# Antibody changes at the interface with a mycobacterial DUF732 protein

The target was a DUF732 domain-containing protein from Mycobacteriaceae.

Target sequence: MSTVTVTSSSPSATDAATAAPTSTTRPGDITDQDRVFLAQLQSSSQWSFFSTVERGSLFDSAHMACNRFDTVGKVGTLQWMLDAGFNIDQATPFLVAAAMAYCPNNLSGVQ

Starting antibody Fv, numbered sequentially along each chain: VH: EVQLVESGGDLVKPGGSLKLSCAASGFTFSNYLMSWVRQTPDKRLEWVATIGRLGTSTYYPDTVKGRFTISRDNAKNTLYLQMSSLKSEDTAMYYCTRDERLEPLFFTEILYWGQGTSVTVSS VL: NIMMTQSPSSLAVSAGEKVTMNCKSSQSLLYGSYGNDPLAWYQQKPGQSPKLLIYWASTRASGVPDRFTGSGSGTDFTLTISSVQTEDLAVYYCHQRDEDFRSTFGGGTKLEIK

Modelled complex:
Amino acid sequence: MSTVTVTSSSPSATDAATAAPTSTTRPGDITDQDRVFLAQLQSSSQWSFFSTVERGSLFDSAHMACNRFDTVGKVGTLQWMLDAGFNIDQATPFLVAAAMAYCPNNLSGVQ
Amino acid sequence: EVQLVESGGDLVKPGGSLKLSCAASGFTFSNYLMSWVRQTPDKRLEWVATIGRLGTSTYYPDTVKGRFTISRDNAKNTLYLQMSSLKSEDTAMYYCTRDERLEPLFFTEILYWGQGTSVTVSS
Amino acid sequence: NIMMTQSPSSLAVSAGEKVTMNCKSSQSLLYGSYGNDPLAWYQQKPGQSPKLLIYWASTRASGVPDRFTGSGSGTDFTLTISSVQTEDLAVYYCHQRDEDFRSTFGGGTKLEIK
């Protein structure tokens, strides 16, 4: 059973720039944390790979990575991504971006 | 073309051991997570084991954990299943599978199945 | 551990008829906020290995005819064949796989063509 709930988002490629300063996040709205995640991931050499993934899936996957950091640590989380088919050049910037945005206490575990 | 060819199925007695092999061709073997799935005589499908690309991570259901060991040799493009302490309920057709990430999610599904190798555990 | 229950266990129909079969999970499969259910359907024809038919509950795998439709979310999923063909004689399995690569198959629904 999934216990992770994330704010629903229906992003387009341009939605990262349309942050609204509201106190309530609705389904489909990009959060401040989501913007941090995208900005960090977009700055990486691997953005061309990740830009083909639907944005809601990127956000959900980043939260999943953070939950895994909490349960299996940095080595286990990296291994999980490699097992799923990512190479290390893809996995590393994704995990750094996810940690910076959603679980910054784990940043020292991502290389 | 992707091909997965299992071998090593046999008739064995309870408590015995058997090692299955799966020869892979038509793709870069070391890029894929691989699994074993079995089909029992009543036609139920059961996941048996999964191994990561590098062979360092393995995953098992409780029903076979401690008795079965999945392994791979990426230089030989071969997947293995070492079975020990075999029981009558391990009787099944054993399929080698290539699991792959189906964009855009982390979840994987089984796109390619081998033809299977038959294991019978009986007195 | 997630259990998958399929119904009916078997059915027989004439070619051209519409068929619906069901799959129920013991826990919600809904992942994240975007409605992605990691639920698949497999087709196994007599004497053959299983073949992926539907993934993410409703997405057809490559080469699968559009008469096959997956639907549902959460715990309740449906495979529909809009106009059954004689080559659709098979056992159909639903399947879930979680992010730890653990998976469970349903017990199967056997489809026969009269």
């Amino acid at each position: 059973m999934s216990t992770v709930t994330v704010t629903s988002s229906s992003p387009s490629a341009t939605d990262a720039a349309t942050a609204a300063p509201t106190s309530t996040t609705r389904p489909g709205d990009i959060t401040d944390q989501d913007r941090v995640f995208l900005a960090q991931l977009q700055s990486s050499s691997q953005w061309s790979f990740f830009s083909t993934v639907e944005r809601g899936s990127l956000f959900d996957s980043a939260h999943m990575a953070c939950n895994r950091f909490d349960t299996v640590g940095k080595v286990g989380t990296l291994q999980w991504m490699l097992d799923a088919g990512f190479n290390i050049d893809q996995a590393t910037p994704f995990l750094v971006a996810a940690a910076m945005a959603y679980c910054p206490n784990n940043l020292s575990g991502v290389q | 073309e992707v091909q997965l060819v299992e071998s090593g199925g046999d008739l064995v007695k309870p408590g015995g051991s058997l090692k299955l092999s799966c020869a892979a061709s038509g793709f870069t073997f070391s890029n894929y997570l691989m699994s074993w799935v079995r089909q029992t005589p009543d036609k139920r499908l059961e996941w048996v084991a999964t191994i990561g690309r590098l062979g360092t991570s393995t995953y098992y259901p409780d029903t076979v954990k401690g008795r079965f060991t999945i392994s791979r040799d990426n230089a030989k493009n071969t997947l293995y299943l070492q079975m020990s302490s075999l029981k009558s309920e391990d009787t099944a057709m054993y399929y080698c599978t290539r699991d792959e990430r189906l964009e855009p999610l982390f979840f994987t599904e089984i796109l390619y199945w081998g033809q299977g190798t038959s294991v019978t555990v009986s007195s | 551990n997630i259990m998958m229950t399929q119904s009916p266990s078997s059915l027989a129909v004439s070619a051209g008829e519409k068929v619906t079969m069901n799959c129920k999970s013991s826990q919600s499969l809904l992942y994240g906020s975007y409605g992605n259910d990691p639920l698949a359907w497999y087709q196994q024809k007599p004497g053959q290995s299983p073949k992926l038919l539907i993934y993410w509950a409703s997405t057809r795998a490559s080469g699968v005819p559009d008469r096959f439709t997956g639907s549902g979310s959460g715990t309740d999923f449906t495979l529909t064949i809009s106009s059954v063909q004689t080559e659709d004689l098979a056992v159909y399995y639903c399947h879930q796989r979680d992010e730890d690569f653990r998976s469970t198959f349903g017990g199967g629904t056997k489809l026969e063509i009269k």

Every structure and binding outcome here comes from computation rather than experiment.

## Light-chain CDR-L1

The first trial was light-chain Gln27Ser, at a position with no steady target contact. With serine in place, the binder was predicted to match the running best, the starting design, and the change was dropped. Serine found no partner either, and light-chain Tyr31 lost its hydrogen bond to the backbone of target Asp60 at no apparent cost.

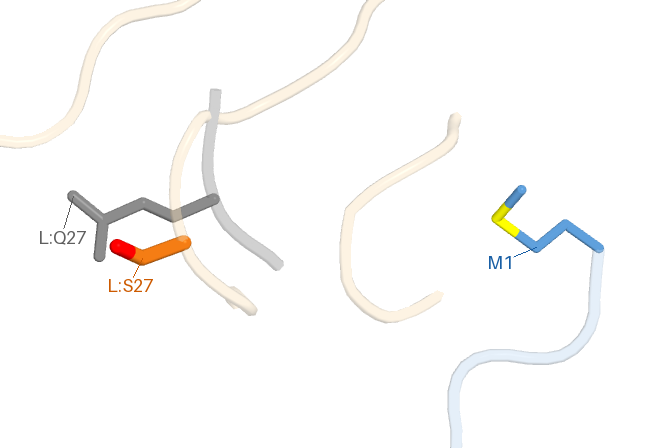
Light-chain Gln27Ser near target Met1, with the old side chain gray, the new one orange and target residues blue. Each close-up shows one of several predicted models, with close polar atoms joined by dashes; some don't hold up in repeat predictions, and the text doesn't count them.

Next came light-chain Ser33Thr and Tyr34Thr. The serine's backbone had hydrogen-bonded to target Asp60, while the tyrosine lay against target Gly56, Phe59 and Asp60. The complex was expected to be about as stable as before, and neither change was kept. In a shifted pose, both threonine side chains bonded to Asp60, perhaps offsetting the lost aromatic packing.

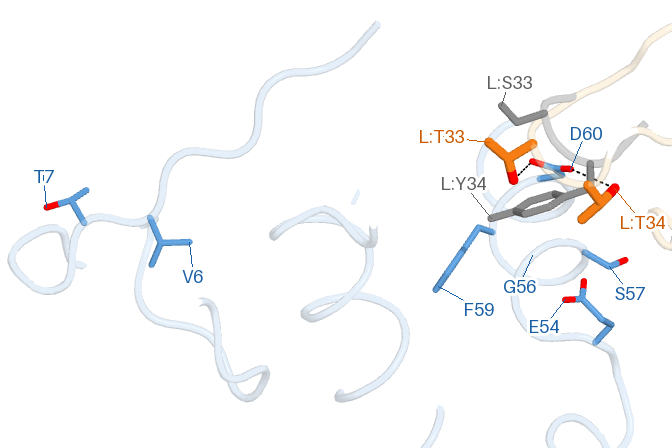
Light-chain Ser33Thr and Tyr34Thr with target Gly56, Ser57, Phe59 and Asp60.

Light-chain Ser33Gly removed the side chain from that same Asp60-bonded serine. In the model it impaired binding, and it was discarded. No reliable pose emerged. Glycine can still form backbone bonds, so the trouble may have been a more flexible loop.

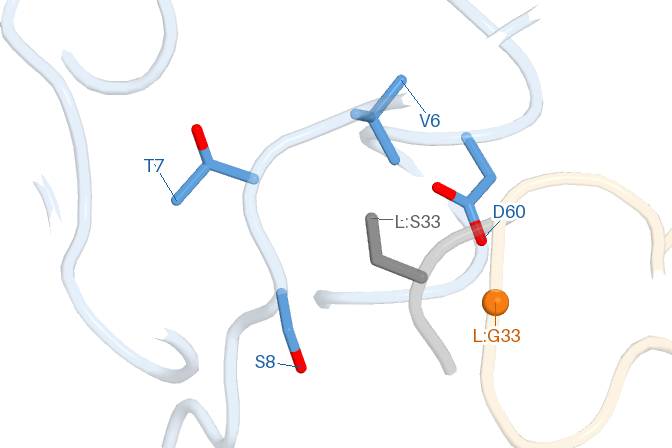
Light-chain Ser33Gly, laid onto the earlier design's pose, with target Val6, Thr7, Ser8 and Asp60.

## Heavy-chain CDR-H3 and the surrounding loops

Heavy-chain Leu54Tyr, in CDR-H2, was paired with heavy-chain Pro104Gln, in CDR-H3. The leucine had no consistent contact, and the proline rested on target Ser57. Predicted affinity improved, making this the running best. Tyr54 stayed off the target and Gln104 only grazed target Val53 and Ser57, but the pose moved, bringing heavy-chain Leu33 against target Ala84 and Arg53 against target Gly85. Repositioning may explain the gain, though neither change was tested alone.

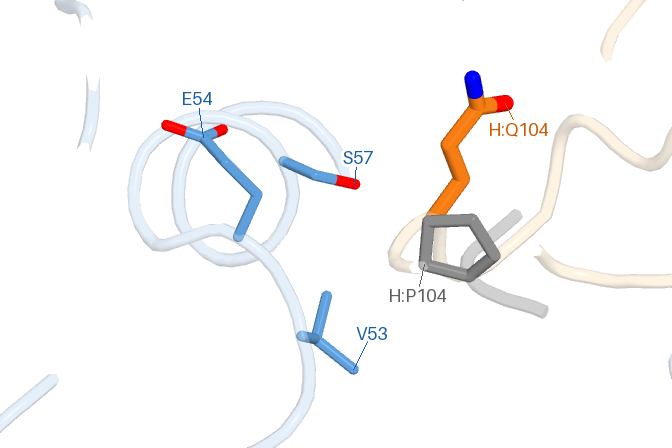
Heavy-chain Pro104Gln with target Val53, Glu54 and Ser57.

The following trial combined heavy-chain Leu105Ser with light-chain Asp100Val. The leucine nestled among target Phe50, Val53, Ser61, Phe86 and Phe94, its backbone bonded to target Ser57; the aspartate formed a salt bridge with target Arg68. The model returned greatly impaired binding, and the pair was rejected. The antibody could not be placed with confidence, plausibly because it had surrendered both a hydrophobic anchor and a charge pair.

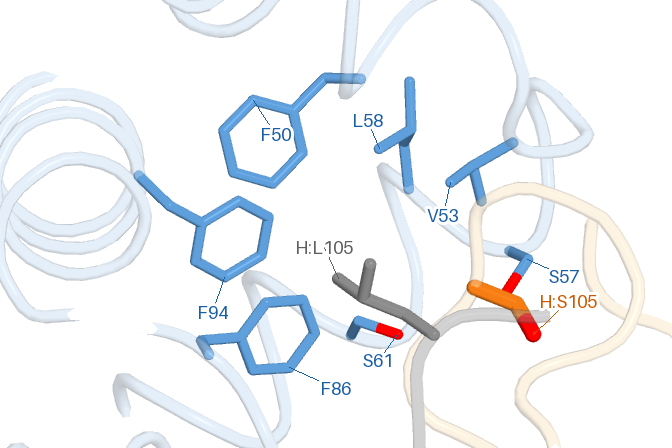
Heavy-chain Leu105Ser, laid onto the earlier design's pose, with target Phe50, Val53, Phe86 and Phe94.

Heavy-chain Asn31Asp came with light-chain Ser33Arg. The asparagine skimmed target Gly85, and the serine held its backbone bond to target Asp60. The computed effect on binding was negligible, so the running best stood. Asp31 remained peripheral. Arg33 kept the Asp60 bond and reached the backbone of target Arg26 and Asp29, but these extra bonds brought no evident net benefit.

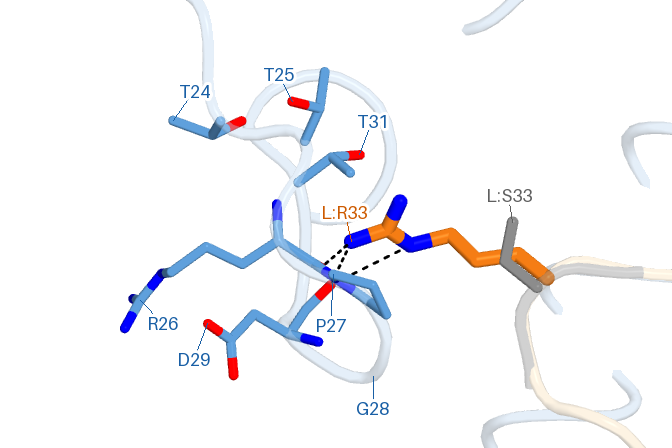
Light-chain Ser33Arg with target Arg26, Gly28 and Asp29.

Heavy-chain Thr56Tyr and Leu105Val altered a threonine that brushed target Gln79 and the leucine in the target's phenylalanine-rich pocket. With both in place, the binder was predicted to underperform the running best, and they were set aside. Tyr56 made only glancing contact, while Val105 retained just target Ser61 and Phe86. The pose shifted, and heavy-chain Tyr59 lost its hydrogen bond to target Asp83. Valine was probably too short for the pocket, although the tyrosine may have contributed.

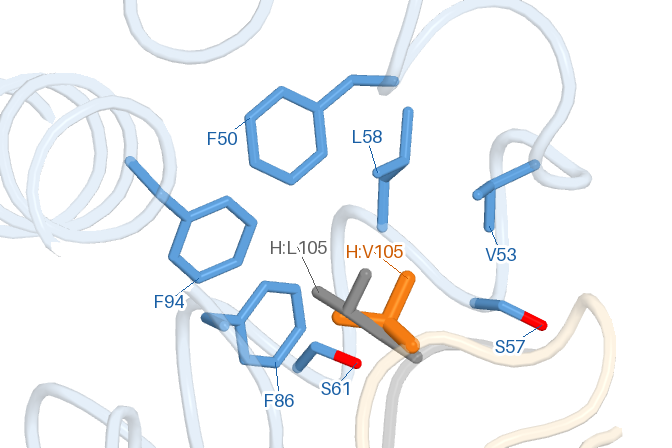
Heavy-chain Leu105Val with target Phe50, Val53, Ser61, Phe86 and Phe94.

Light-chain Asp100Trp changed only the CDR-L3 partner in the salt bridge to target Arg68. The complex was expected to be less stable, so aspartate stayed. Tryptophan leaned on Arg68 but could not pair with its charge, and the altered pose broke hydrogen bonds to target Trp80 and Asp83. A small acid apparently suited this site better than a bulky ring.

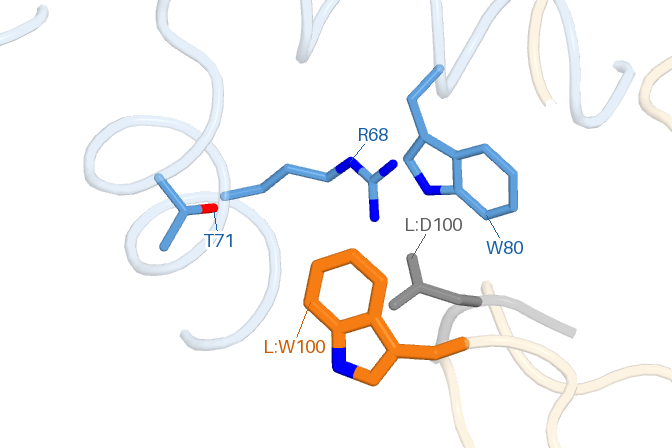
Light-chain Asp100Trp with target Arg68, Thr71 and Trp80.

Heavy-chain Glu109Tyr was tried with light-chain Asn36Ser. The glutamate had no lasting contact; the asparagine touched target Ser57 and hydrogen-bonded to target Asp60. Modeled binding was essentially unaffected, and neither was retained. Tyr109 found no partner and Ser36 only brushed the target, suggesting that the asparagine's bond was dispensable.

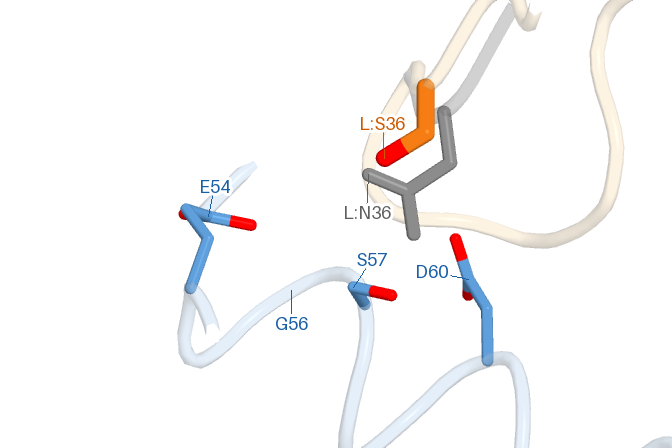
Light-chain Asn36Ser with target Glu54, Gly56, Ser57 and Asp60.

Heavy-chain Leu105Met acted alone on the leucine lying among target Phe50, Val53, Ser61, Phe86 and Phe94. Predicted affinity rose, and this became the running best. Methionine touched the same residues and kept the backbone bond to target Ser57. The contacts therefore did not explain the gain, though a longer, unbranched side chain may fit the pocket more closely.

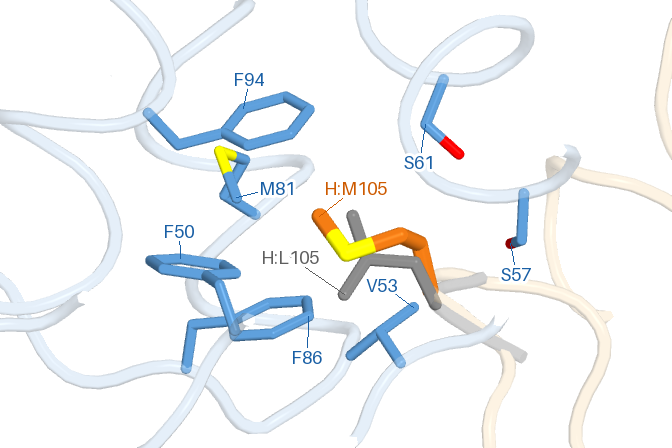
Heavy-chain Leu105Met with target Phe50, Val53, Met81, Phe86 and Phe94.

## The loops facing target Glu54 and Asp60

Heavy-chain Glu103Lys was combined with light-chain Ser33Arg. Both original residues bonded through their backbones, the glutamate to the backbone of target Glu54 and the serine to target Asp60. The model indicated improved binding, and both changes were carried forward. The contacts were unchanged, but added positive charge may have suited this acidic surface. Arg33 had been neutral beside heavy-chain Asp31, which hinted at a role for the lysine without isolating it.

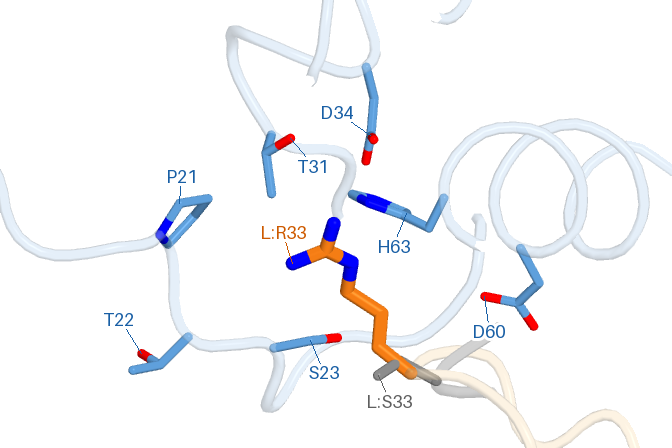
Light-chain Ser33Arg with target Thr31, Asp34, Asp60 and His63.

Heavy-chain Gln104Glu and light-chain Arg33His replaced a glutamine lightly touching target Val53 and Ser57 and the arginine whose backbone held target Asp60. The computed effect was unfavorable, and the pair was dropped. Glu104 gained a hydrogen bond to Ser57, and His33 preserved the backbone bond. Both changes, however, made the binder more negative, a likely disadvantage against these acidic residues.

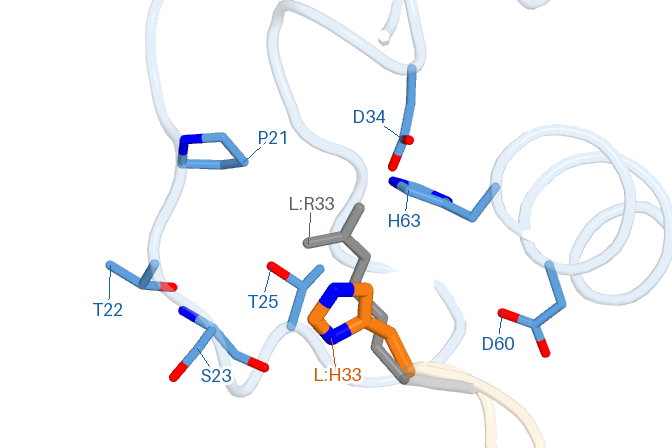
Light-chain Arg33His with target Asp34, Asp60 and His63.

## The surface around target Trp80, Asp83 and Phe86

Heavy-chain Arg101Tyr accompanied heavy-chain Met105Ser. The arginine bonded to the backbone of target Ala84 and lay against target Phe86, while the methionine occupied the hydrophobic pocket. This binder was predicted to fall far below the running best and was rejected. As in the earlier trial containing Ser105, no dependable pose was found. A small polar residue probably left the pocket unfilled, though losing the arginine could also have mattered.

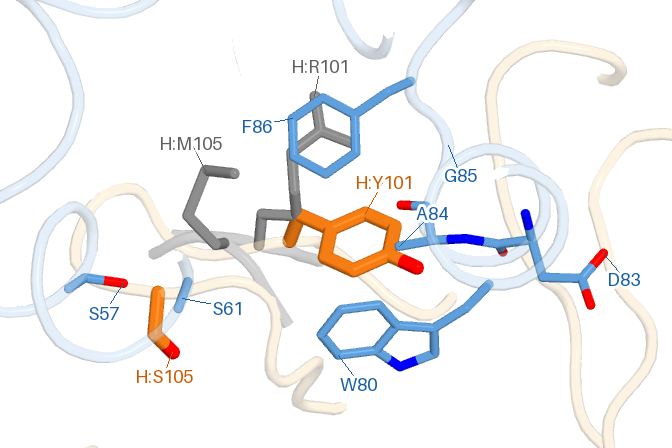
Heavy-chain Arg101Tyr and Met105Ser, laid onto the earlier design's pose, with target Ser61, Ala84 and Phe86.

Heavy-chain Arg101Asn changed the same arginine, together with light-chain Phe101Tyr, whose ring packed against target Trp80, Asp83 and Ala84. The complex was expected to be much less stable, and neither change survived. Asn101 scarcely reached Ala84, whereas Tyr101 kept the ring's packing and added hydrogen bonds to the target backbone. Losing the arginine's reach seemed the likelier cause, but the changes were not separated.

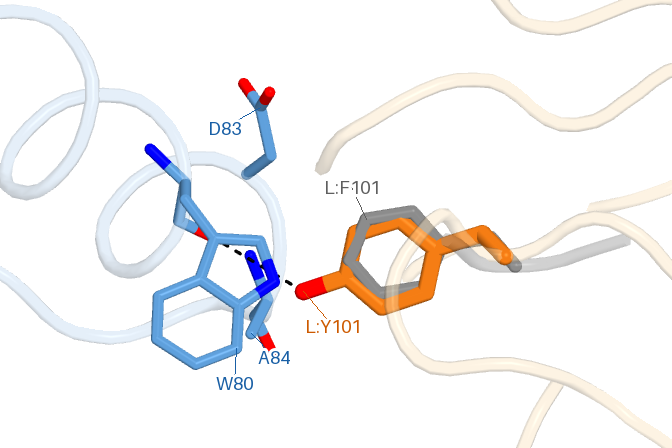
Light-chain Phe101Tyr with target Trp80, Asp83 and Ala84.

Heavy-chain Gly52Val and light-chain Gly35Ser added side chains where glycines had only grazed target Asp83 and Asp60, respectively. Modeled binding was enhanced, giving a new running best. Val52 packed against Asp83. Ser35 bonded to the backbone of target Gly56 and Ser57, and to Asp60 through both its own backbone and its hydroxyl. Each probably filled a small gap and may have steadied its loop.

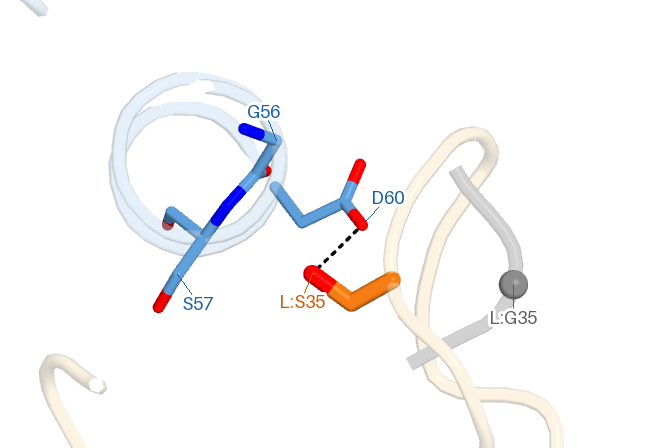
Light-chain Gly35Ser, with the old binder laid onto the new pose, beside target Gly56, Ser57 and Asp60.

Heavy-chain Met105Leu was paired with light-chain Phe101Asn. The methionine's pocket contacts now included target Met81, and the phenylalanine still covered target Trp80, Asp83 and Ala84. Predicted affinity declined, so the running best stood. Leucine missed Met81, in keeping with the earlier preference for methionine, and asparagine left Trp80 and barely met the other two. Both losses of packing may have counted.

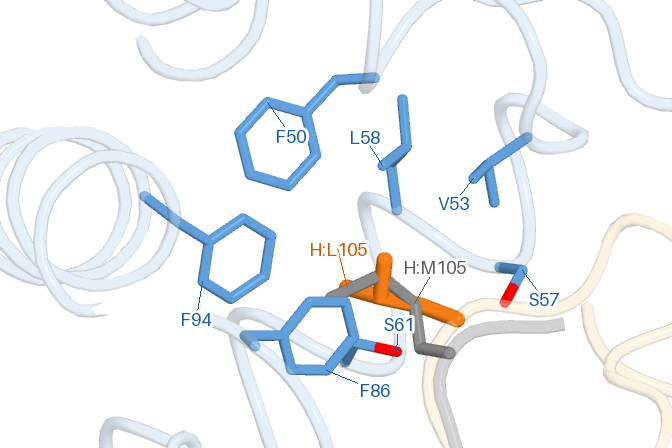
Heavy-chain Met105Leu with target Phe50, Val53, Phe86 and Phe94.

## The resulting interface

The best design carried heavy-chain Gly52Val, Leu54Tyr, Glu103Lys, Pro104Gln and Leu105Met, with light-chain Ser33Arg and Gly35Ser. It was predicted to bind far better than the starting antibody, in a confidently modeled pose.

Final sequence: VH: EVQLVESGGDLVKPGGSLKLSCAASGFTFSNYLMSWVRQTPDKRLEWVATIVRYGTSTYYPDTVKGRFTISRDNAKNTLYLQMSSLKSEDTAMYYCTRDERLKQMFFTEILYWGQGTSVTVSS VL: NIMMTQSPSSLAVSAGEKVTMNCKSSQSLLYGRYSNDPLAWYQQKPGQSPKLLIYWASTRASGVPDRFTGSGSGTDFTLTISSVQTEDLAVYYCHQRDEDFRSTFGGGTKLEIK

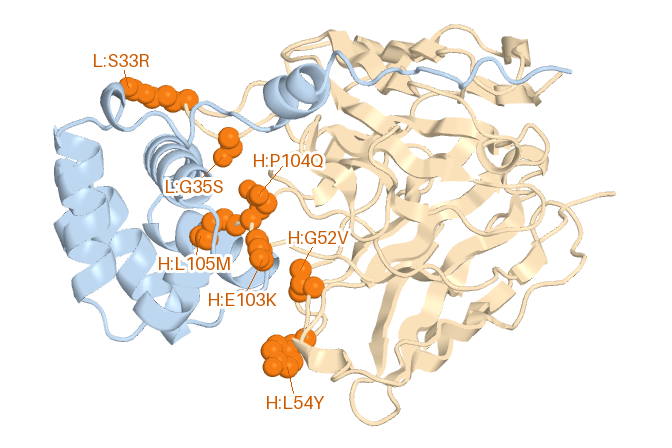
The final complex, with the target pale blue, the binder pale orange and side chains differing from the start as orange spheres.

The predictions favored a long hydrophobic side chain at heavy-chain 105, ideally methionine, reaching target Phe50, Val53, Met81, Phe86 and Phe94, with heavy-chain Phe106 packed alongside. They favored keeping heavy-chain Arg101 by target Ala84 and Phe86, light-chain Asp100 opposite target Arg68, and an aromatic ring at light-chain 101 against target Trp80. Target Asp83 was served by hydrogen bonds from heavy-chain Ser57 and Tyr59 and packing from heavy-chain Val52.

Around target Glu54 and Asp60, the models preferred hydrogen-bond donors such as light-chain Ser35 and positive charge at heavy-chain 103 and light-chain 33, although that evidence came from paired changes. They argued against glycine at light-chain 33, bulk in place of the Arg68 salt bridge, short or polar residues at heavy-chain 105, and a more negative binder surface facing the target's acids.